# Antibody Mutations at the Interface with Protein ninG

Target, protein ninG: MSKSKLVKKLDQIFSKYIRWYYADANGYVSCYTCGTTKPVKEMQAGHFQSRRHYATRWLSDNCRPQCVKCNMFMQGNIWIYGNKLKAEIGEDKFDKLIQLSNTSVKRSKQDYEDMIKYYKDELNKFM

Starting antibody Fv (each chain numbered sequentially, with H: marking heavy, L: light and no prefix the target): VH: EVQLVESGGGLVQPGRSLRLSCAASGFTFKDYAIHWARQVPGKGLEWVSGINIAREITEYADSVKGRFAMSRDNAKNSLYLEMNSLRTEDTALYYCAKKGAKESGDFHYGLDVWGQGTTVTVSS VL: DIQMTQSPSSLSASVGDRVTITCRASQSIEKFFSWYQQKPGKAPKLLINSASTLASGVPPWFSGSGSGTDFTLTISSLQPEDFATYYCQQHYLIPWTFGQGTKVEIK

Predicted complex (target, then binder):
């Protein structure tokens, strides 16, 4: 499988993991930035540091559930997202997340396969 | 009062297909993950497949992957297992089982309600 | 796959005895671990969730302990209705796996 196909697969698995991780017992999840509550399948995995930054693209602290309005039509609702995330994870981790997003990372096919396995195993704990 | 009832088992030749059903009652079916397990008489238990409440997570044991297909119909409170290309080693008592405790939010919970099973025999 | 190894595979005991059954996982499974009881001709019954939490309706003479790789089911005073086969199970990684079973028989 090519790297581009592995990246697409990892994106799909990671998105499901983030949405299920934050879901309540009934399979509902609240948008991180506006608070609207919807079934997991109607929510997206919203990135604080953009998906273009491979160093943070599949990092759990960089992602929270977001509704389509906030994530796509309000460009991530970044002011509210940043303030809430900083309060949640603390200033030190928040600053390190931003610093990390500005670094380059090179990953092998095996690195992507390992990440896919990791998040697939974590996702399956919600079965 | 909570109950699962399996049906659809029988005697079939290798290479044939069967469809198992699991009918649920006494609980809100759509809110729980449901699994299939099987047991050869006198032997241990084997997990076969599972599906979560949103149908976004479906998994199969390697021994049945690509041959079995599981589905749920929440409107009918029913779980199905389509078993294709059956082999003699698929011969077992098949149980459906409900994953426990959505109320606690604890995903460490085991399979708290089991049906009595339906027998599948694959023999020439 | 995560292998679950029960010990012993069978035992004989008298009513009132303290019975201990162990289960070892081939790697850490945290507390994604359950115990089941199965009587002949019956479906498995959940006894213990999350390694140590009694399931609803389970008598207080059952207890479970452990985390990680080593788990124990204890029957503090064996009753006539407790003669059965006991299975451990992990649900940490797919495929979920069961131990081979421990048969508890009357002496």

All structures and binding outcomes described here were predicted by computation, not measured.

## CDR-H2 and the surrounding loops

The first candidate changed H:Glu59 to Asp and L:Ile94 to Met, and it was predicted to bind far worse than the starting design, which remained the incumbent. H:Glu59 in CDR-H2 had formed a salt bridge with Lys120 and a hydrogen bond with Asn124, while L:Ile94 in CDR-L3 lay against Asn124 and Met127. The shorter aspartate may have fallen short of its partners, but no reliable complex emerged to separate the two effects.

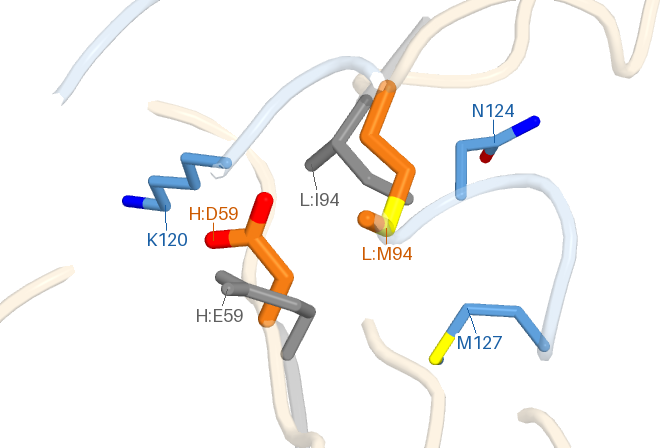
H:Glu59 to Asp and L:Ile94 to Met are shown near Lys120, Asn124 and Met127, with old side chains gray, new ones orange and target residues blue. Here and below, any dashes link polar atoms that lie close in one sampled model; the text goes by what most predictions agree on, which may be fewer bonds.

Combining H:Ala33 to Leu, H:Glu56 to Tyr and H:Phe107 to Tyr gave a candidate that greatly underperformed in silico. In the incumbent, H:Glu56 paired with Arg19 and hydrogen-bonded to Trp20, H:Phe107 rested on Phe126, and H:Ala33 grazed Met127. Tyrosine could not reproduce the salt bridge, one possible reason why no convincing binding mode was found.

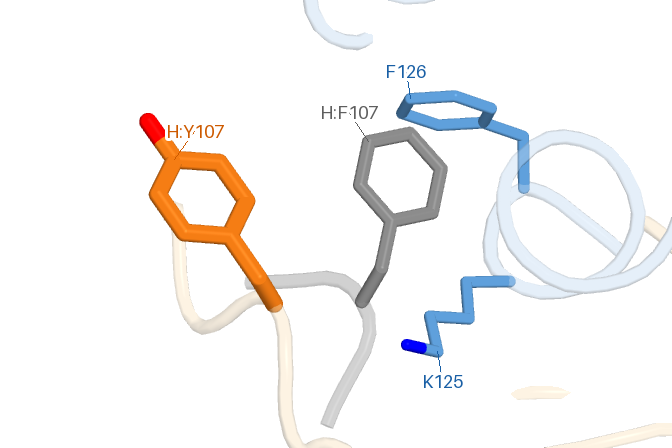
H:Phe107 to Tyr is overlaid on the incumbent's pose beside Lys125 and Phe126.

With H:Gly50 to Tyr, H:Gly105 to Ser and L:Ile94 to Phe, predicted binding was again far worse. H:Gly105 had only brushed Ala25, while H:Gly50 and L:Ile94 both bordered Met127. Two new aromatic rings may have crowded that methionine, although the complex was too uncertain to show it.

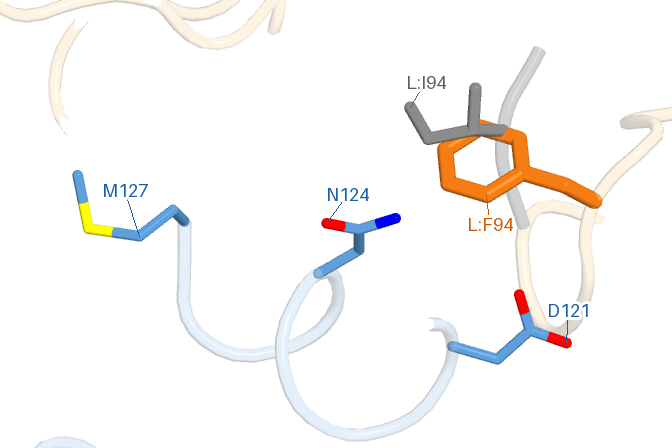
L:Ile94 to Phe is shown with Asp121, Asn124 and Met127.

The pairing of H:Ile53 to Gln and H:Ser104 to Arg outperformed the starting design in silico and became the incumbent. Glutamine preserved the contact with Trp20 while making CDR-H2 more polar. In CDR-H3, arginine reached Asp24, whereas serine had lacked a consistent partner, and H:Glu56 also gained packing against Lys16. A long, positive side chain plausibly suited the acidic Asp24, but neither mutation was tested alone.

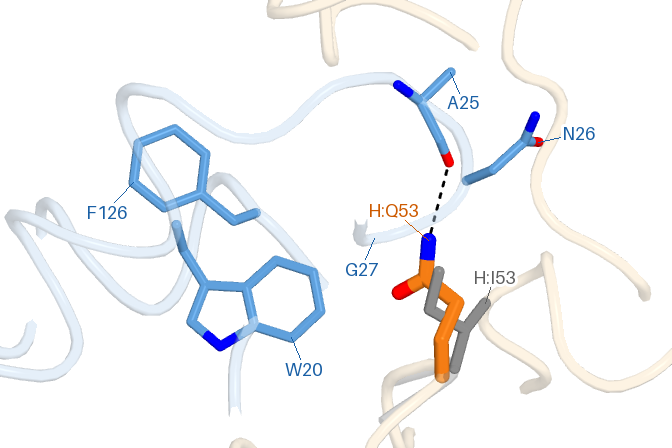
H:Ile53 to Gln is shown with Trp20, Ala25, Asn26, Gly27 and Phe126.

## The Arg19 and Asp121 regions

The single mutation H:Glu56 to Lys was predicted to bind far worse than the incumbent. The glutamate had sat among Lys16, Arg19 and Lys41, forming its salt bridge and accepting a hydrogen bond from Trp20. Lysine could do neither and was probably repelled by this basic patch. This one charge reversal was enough to leave the antibody without a dependable placement.

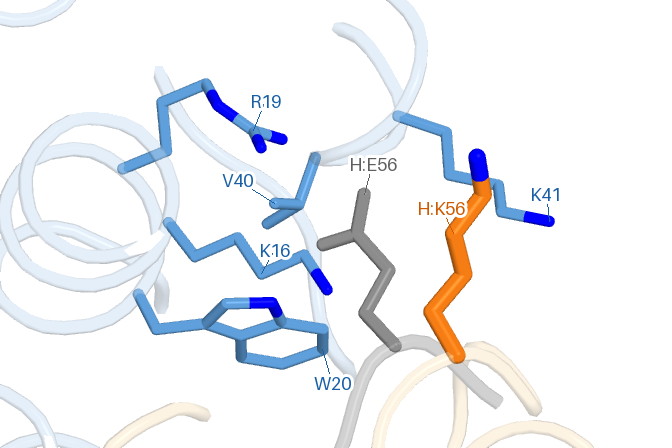
H:Glu56 to Lys is overlaid on the incumbent's pose among Lys16, Arg19, Trp20, Val40 and Lys41.

A candidate carrying H:Gln53 to Leu, H:Glu56 to Leu and L:Leu93 to Asn underperformed by a wide margin in silico. The original residues had met Trp20, the basic patch and Asp121, respectively, and the new contacts could not be assigned. A hydrophobic leucine offered Arg19 no countercharge, so the result fitted a preference for an acid at H:56.

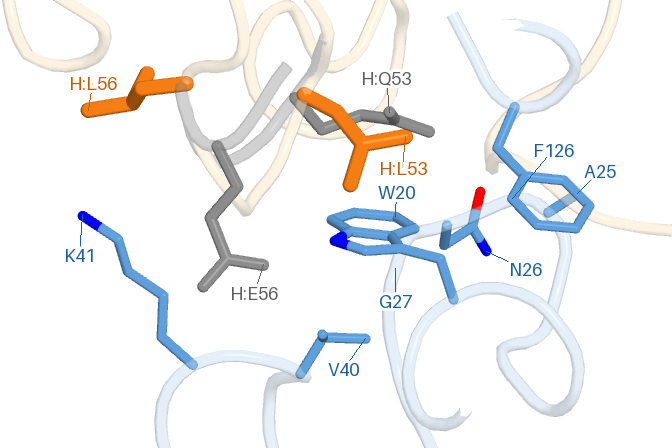
H:Glu56 to Leu and H:Gln53 to Leu are overlaid on the incumbent's pose near Trp20, Asn26, Lys41 and Phe126.

Mutating H:Asn52 to Gly, H:Arg55 to Ser and L:Leu93 to Gly made predicted binding far worse, with no trustworthy structure. H:Arg55 had stood near the similarly charged Lys41, so removing it might have eased repulsion. However, the glycines stripped away side chains that had touched Trp20, Phe126 and Met127 lightly (H:Asn52) or leaned on Asp121 (L:Leu93), and they may have loosened both loops.

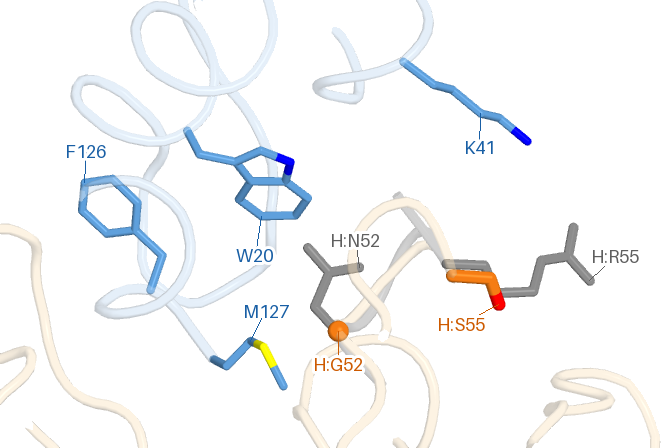
H:Asn52 to Gly and H:Arg55 to Ser are shown with Trp20, Lys41, Phe126 and Met127.

The candidate with H:Tyr32 to His and L:Leu93 to His roughly matched the incumbent in silico and was not carried forward. Neither side chain at H:32 engaged the target consistently, and L:His93 met Asp121 as leucine had. Packing between H:Ala33 and Met127 disappeared without an evident net cost.

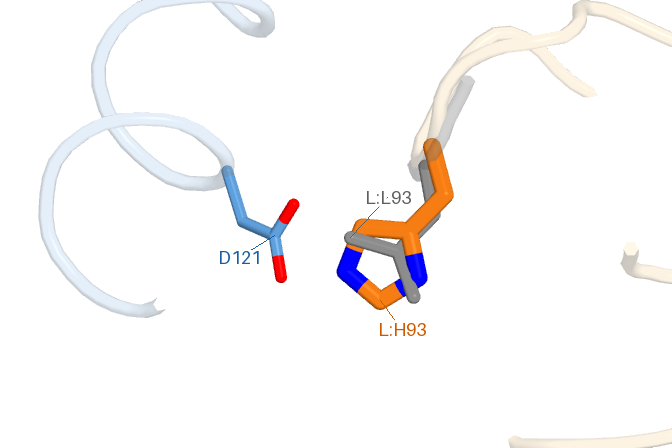
L:Leu93 to His is shown beside Asp121.

Together, H:Glu56 to Tyr, H:Glu59 to Lys and H:Gly105 to Glu produced a candidate expected to bind far worse. Its orientation was unresolved, but the old contacts suggested mismatched charges. The acids that paired with Arg19 and Lys120 were gone, a lysine now occupied the position facing Lys120, and a glutamate replaced the glycine that had skirted Ala23, Asp24 and Ala25.

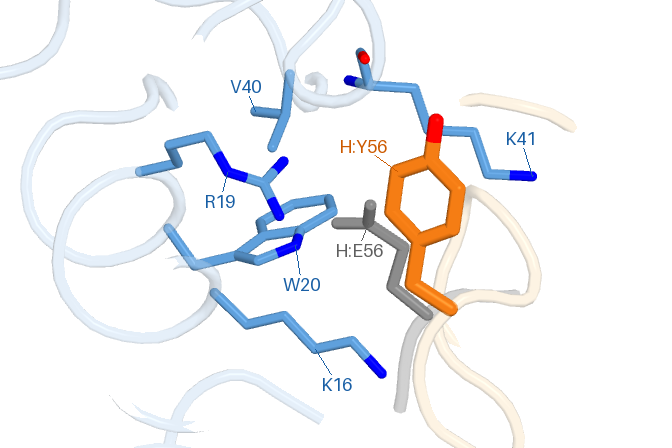
H:Glu56 to Tyr is overlaid on the incumbent's pose among Lys16, Arg19, Trp20, Val40 and Lys41.

## The heavy chain around the target's C-terminus

Introducing H:Asp31 to Lys, H:Ile34 to Met and H:Lys99 to Arg gave better predicted binding, and all three mutations entered the incumbent. In CDR-H1, H:Lys31 added a hydrogen bond to the existing contact with Asn26, while H:34 still had no regular target partner. In CDR-H3, H:Lys99 had hydrogen-bonded to the backbone of Met127; arginine, with its broad guanidinium group, bonded to the backbones of both Lys125 and Met127. H:His35 also gained a hydrogen bond to the Met127 backbone, and H:Glu59 lost its bond to Asn124. The new bonds probably outweighed that loss, though each mutation's share remained unknown.

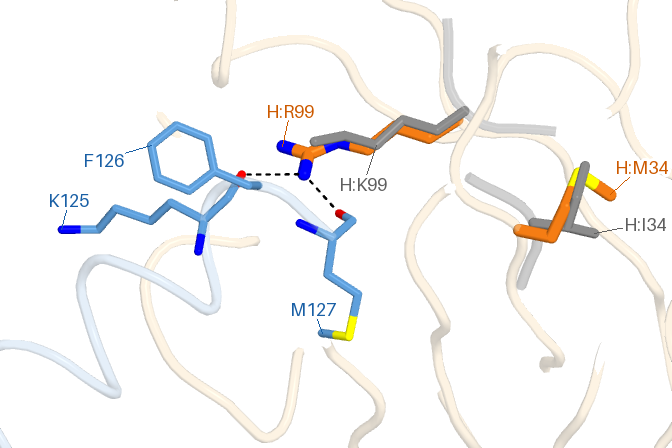
H:Lys99 to Arg and H:Ile34 to Met are shown with Lys125, Phe126 and Met127.

On its own, H:Arg99 to Phe underperformed the new incumbent in silico. The ring could donate no hydrogen bonds to the backbone of Lys125 or Met127 and scarcely reached the methionine. The H:His35 bond to Met127 and the packing of H:Ile57 against Asn124 also vanished. This site apparently called for a hydrogen-bond donor more than for bulk.

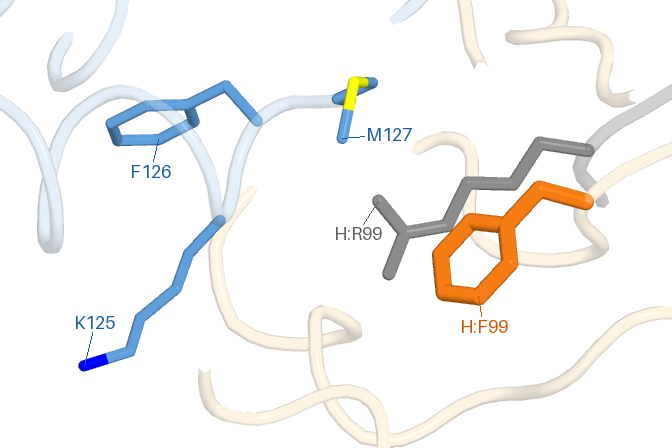
H:Arg99 to Phe is shown with Lys125, Phe126 and Met127.

A candidate combining H:Ile51 to Pro, H:Ala54 to Glu and H:Phe107 to Tyr was predicted to bind far worse and could not be placed reliably. H:Ile51 had only grazed Met127, H:Ala54 had fitted against Trp20 and Lys41, and H:Phe107 had lain on Lys125 and Phe126. Proline may have distorted CDR-H2, or glutamate may have been too large despite the nearby positive charge. The tyrosine's effect was never isolated.

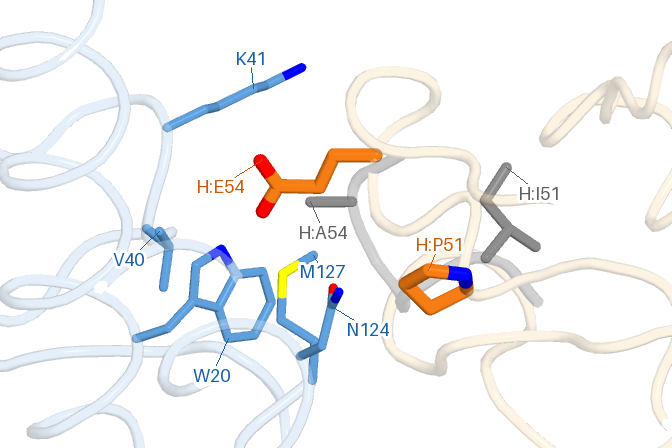
H:Ala54 to Glu and H:Ile51 to Pro are shown with Trp20, Val40, Lys41, Asn124 and Met127.

## CDR-H3 and CDR-L1

Changing only H:Tyr109 to Gly yielded a candidate that outperformed the incumbent in silico and replaced it. Neither residue made lasting contact with the target, but the rest of CDR-H3 engaged more closely. H:Lys102 gained a main-chain hydrogen bond with the backbone of Ala25 and packed against Phe126, while H:Gly105 formed a similar bond with Tyr21. Elsewhere, H:Glu59 lost its packing against Asn124. Removing the ring probably let the loop settle onto the target, an indirect route to better predicted binding.

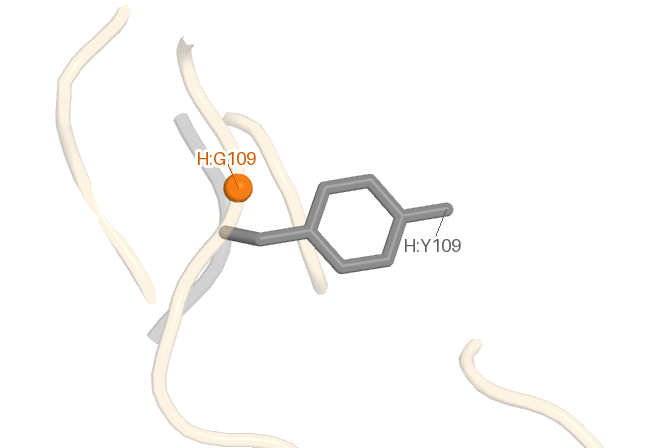
H:Tyr109 to Gly is shown with no target residue near enough to be drawn.

The mutation L:Phe32 to Pro led to worse predicted binding. In CDR-L1, phenylalanine had rested against Lys125, whose long aliphatic stem suits an aromatic face, whereas proline found no steady partner. The backbone hydrogen bond from L:Tyr92 to Lys125 and the packing of H:Ala54 against Lys41 were lost too. Renewed contact between H:Glu59 and Asn124 evidently did not compensate.

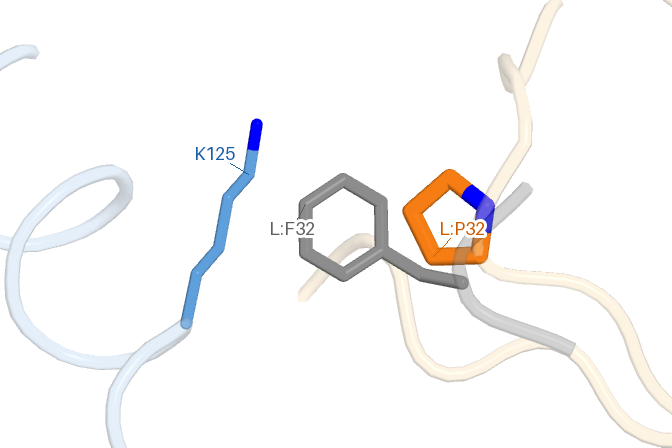
L:Phe32 to Pro is shown beside Lys125.

## The Trp20 and Asn26 surface

With H:Lys31 to Ile, H:Gln53 to Tyr and H:Ala54 to Leu, the candidate greatly underperformed in silico. Isoleucine still touched Asn26 but gave up the hydrogen bond. Tyrosine kept the Trp20 contact and added a bond to the Gly27 backbone. Leucine also met Trp20, but lost alanine's packing and main-chain hydrogen bond with Lys41. Other losses included H:Glu56 against Lys41, L:Trp96 against Met127 and the L:Tyr92 bond to Lys125, suggesting that a bulkier CDR-H2 had shifted the wider interface.

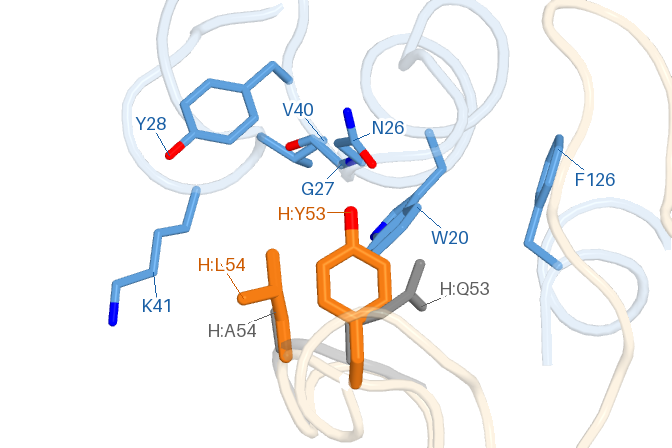
H:Gln53 to Tyr and H:Ala54 to Leu are shown with target residues including Trp20, Asn26, Gly27 and Lys41.

## The complete interface

The best design overall carried H:Asp31 to Lys, H:Ile34 to Met, H:Ile53 to Gln, H:Lys99 to Arg, H:Ser104 to Arg and H:Tyr109 to Gly, with an unchanged light chain. It was predicted to bind far better than the starting design, and its interface was modelled with moderate confidence.

Final sequence: VH: EVQLVESGGGLVQPGRSLRLSCAASGFTFKKYAMHWARQVPGKGLEWVSGINQAREITEYADSVKGRFAMSRDNAKNSLYLEMNSLRTEDTALYYCAKRGAKERGDFHGGLDVWGQGTTVTVSS VL: DIQMTQSPSSLSASVGDRVTITCRASQSIEKFFSWYQQKPGKAPKLLINSASTLASGVPPWFSGSGSGTDFTLTISSLQPEDFATYYCQQHYLIPWTFGQGTKVEIK

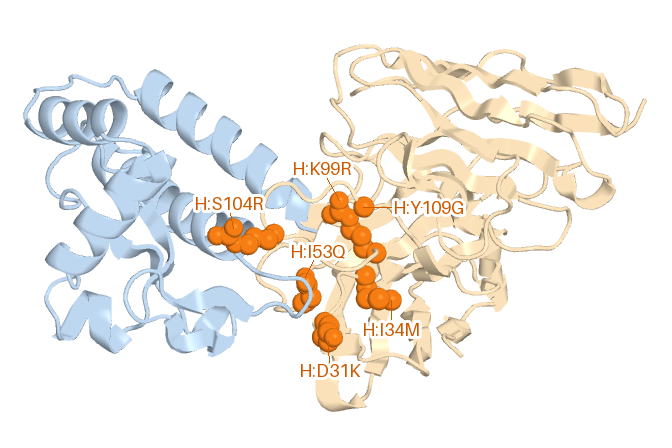
The whole final complex is shown with the target pale blue, the antibody pale orange and the side chains that differ from the start as orange spheres.

The predictions favored acids facing the target's basic residues: most clearly H:Glu56 at Arg19 and, on less direct evidence, H:Glu59 at Lys120. At the C-terminus, they favored a long hydrogen-bond donor, H:Arg99, and an aromatic ring, L:Phe32, against Lys125. The best model also enclosed Met127 with H:Ala33, H:His35, H:Trp47, H:Ile57, L:Ile94 and L:Trp96. Glycine at H:109 appeared to help CDR-H3 meet the target backbone, while H:Lys31, H:Gln53 and H:Arg104 were favored only as parts of combinations.

The predictions disfavored a positive charge at H:56, phenylalanine at H:99 and proline at L:32. Candidates with several mutations also suggested avoiding loss of either glutamate, extra bulk around Met127 or at H:54, and glycine or proline at the start of CDR-H2.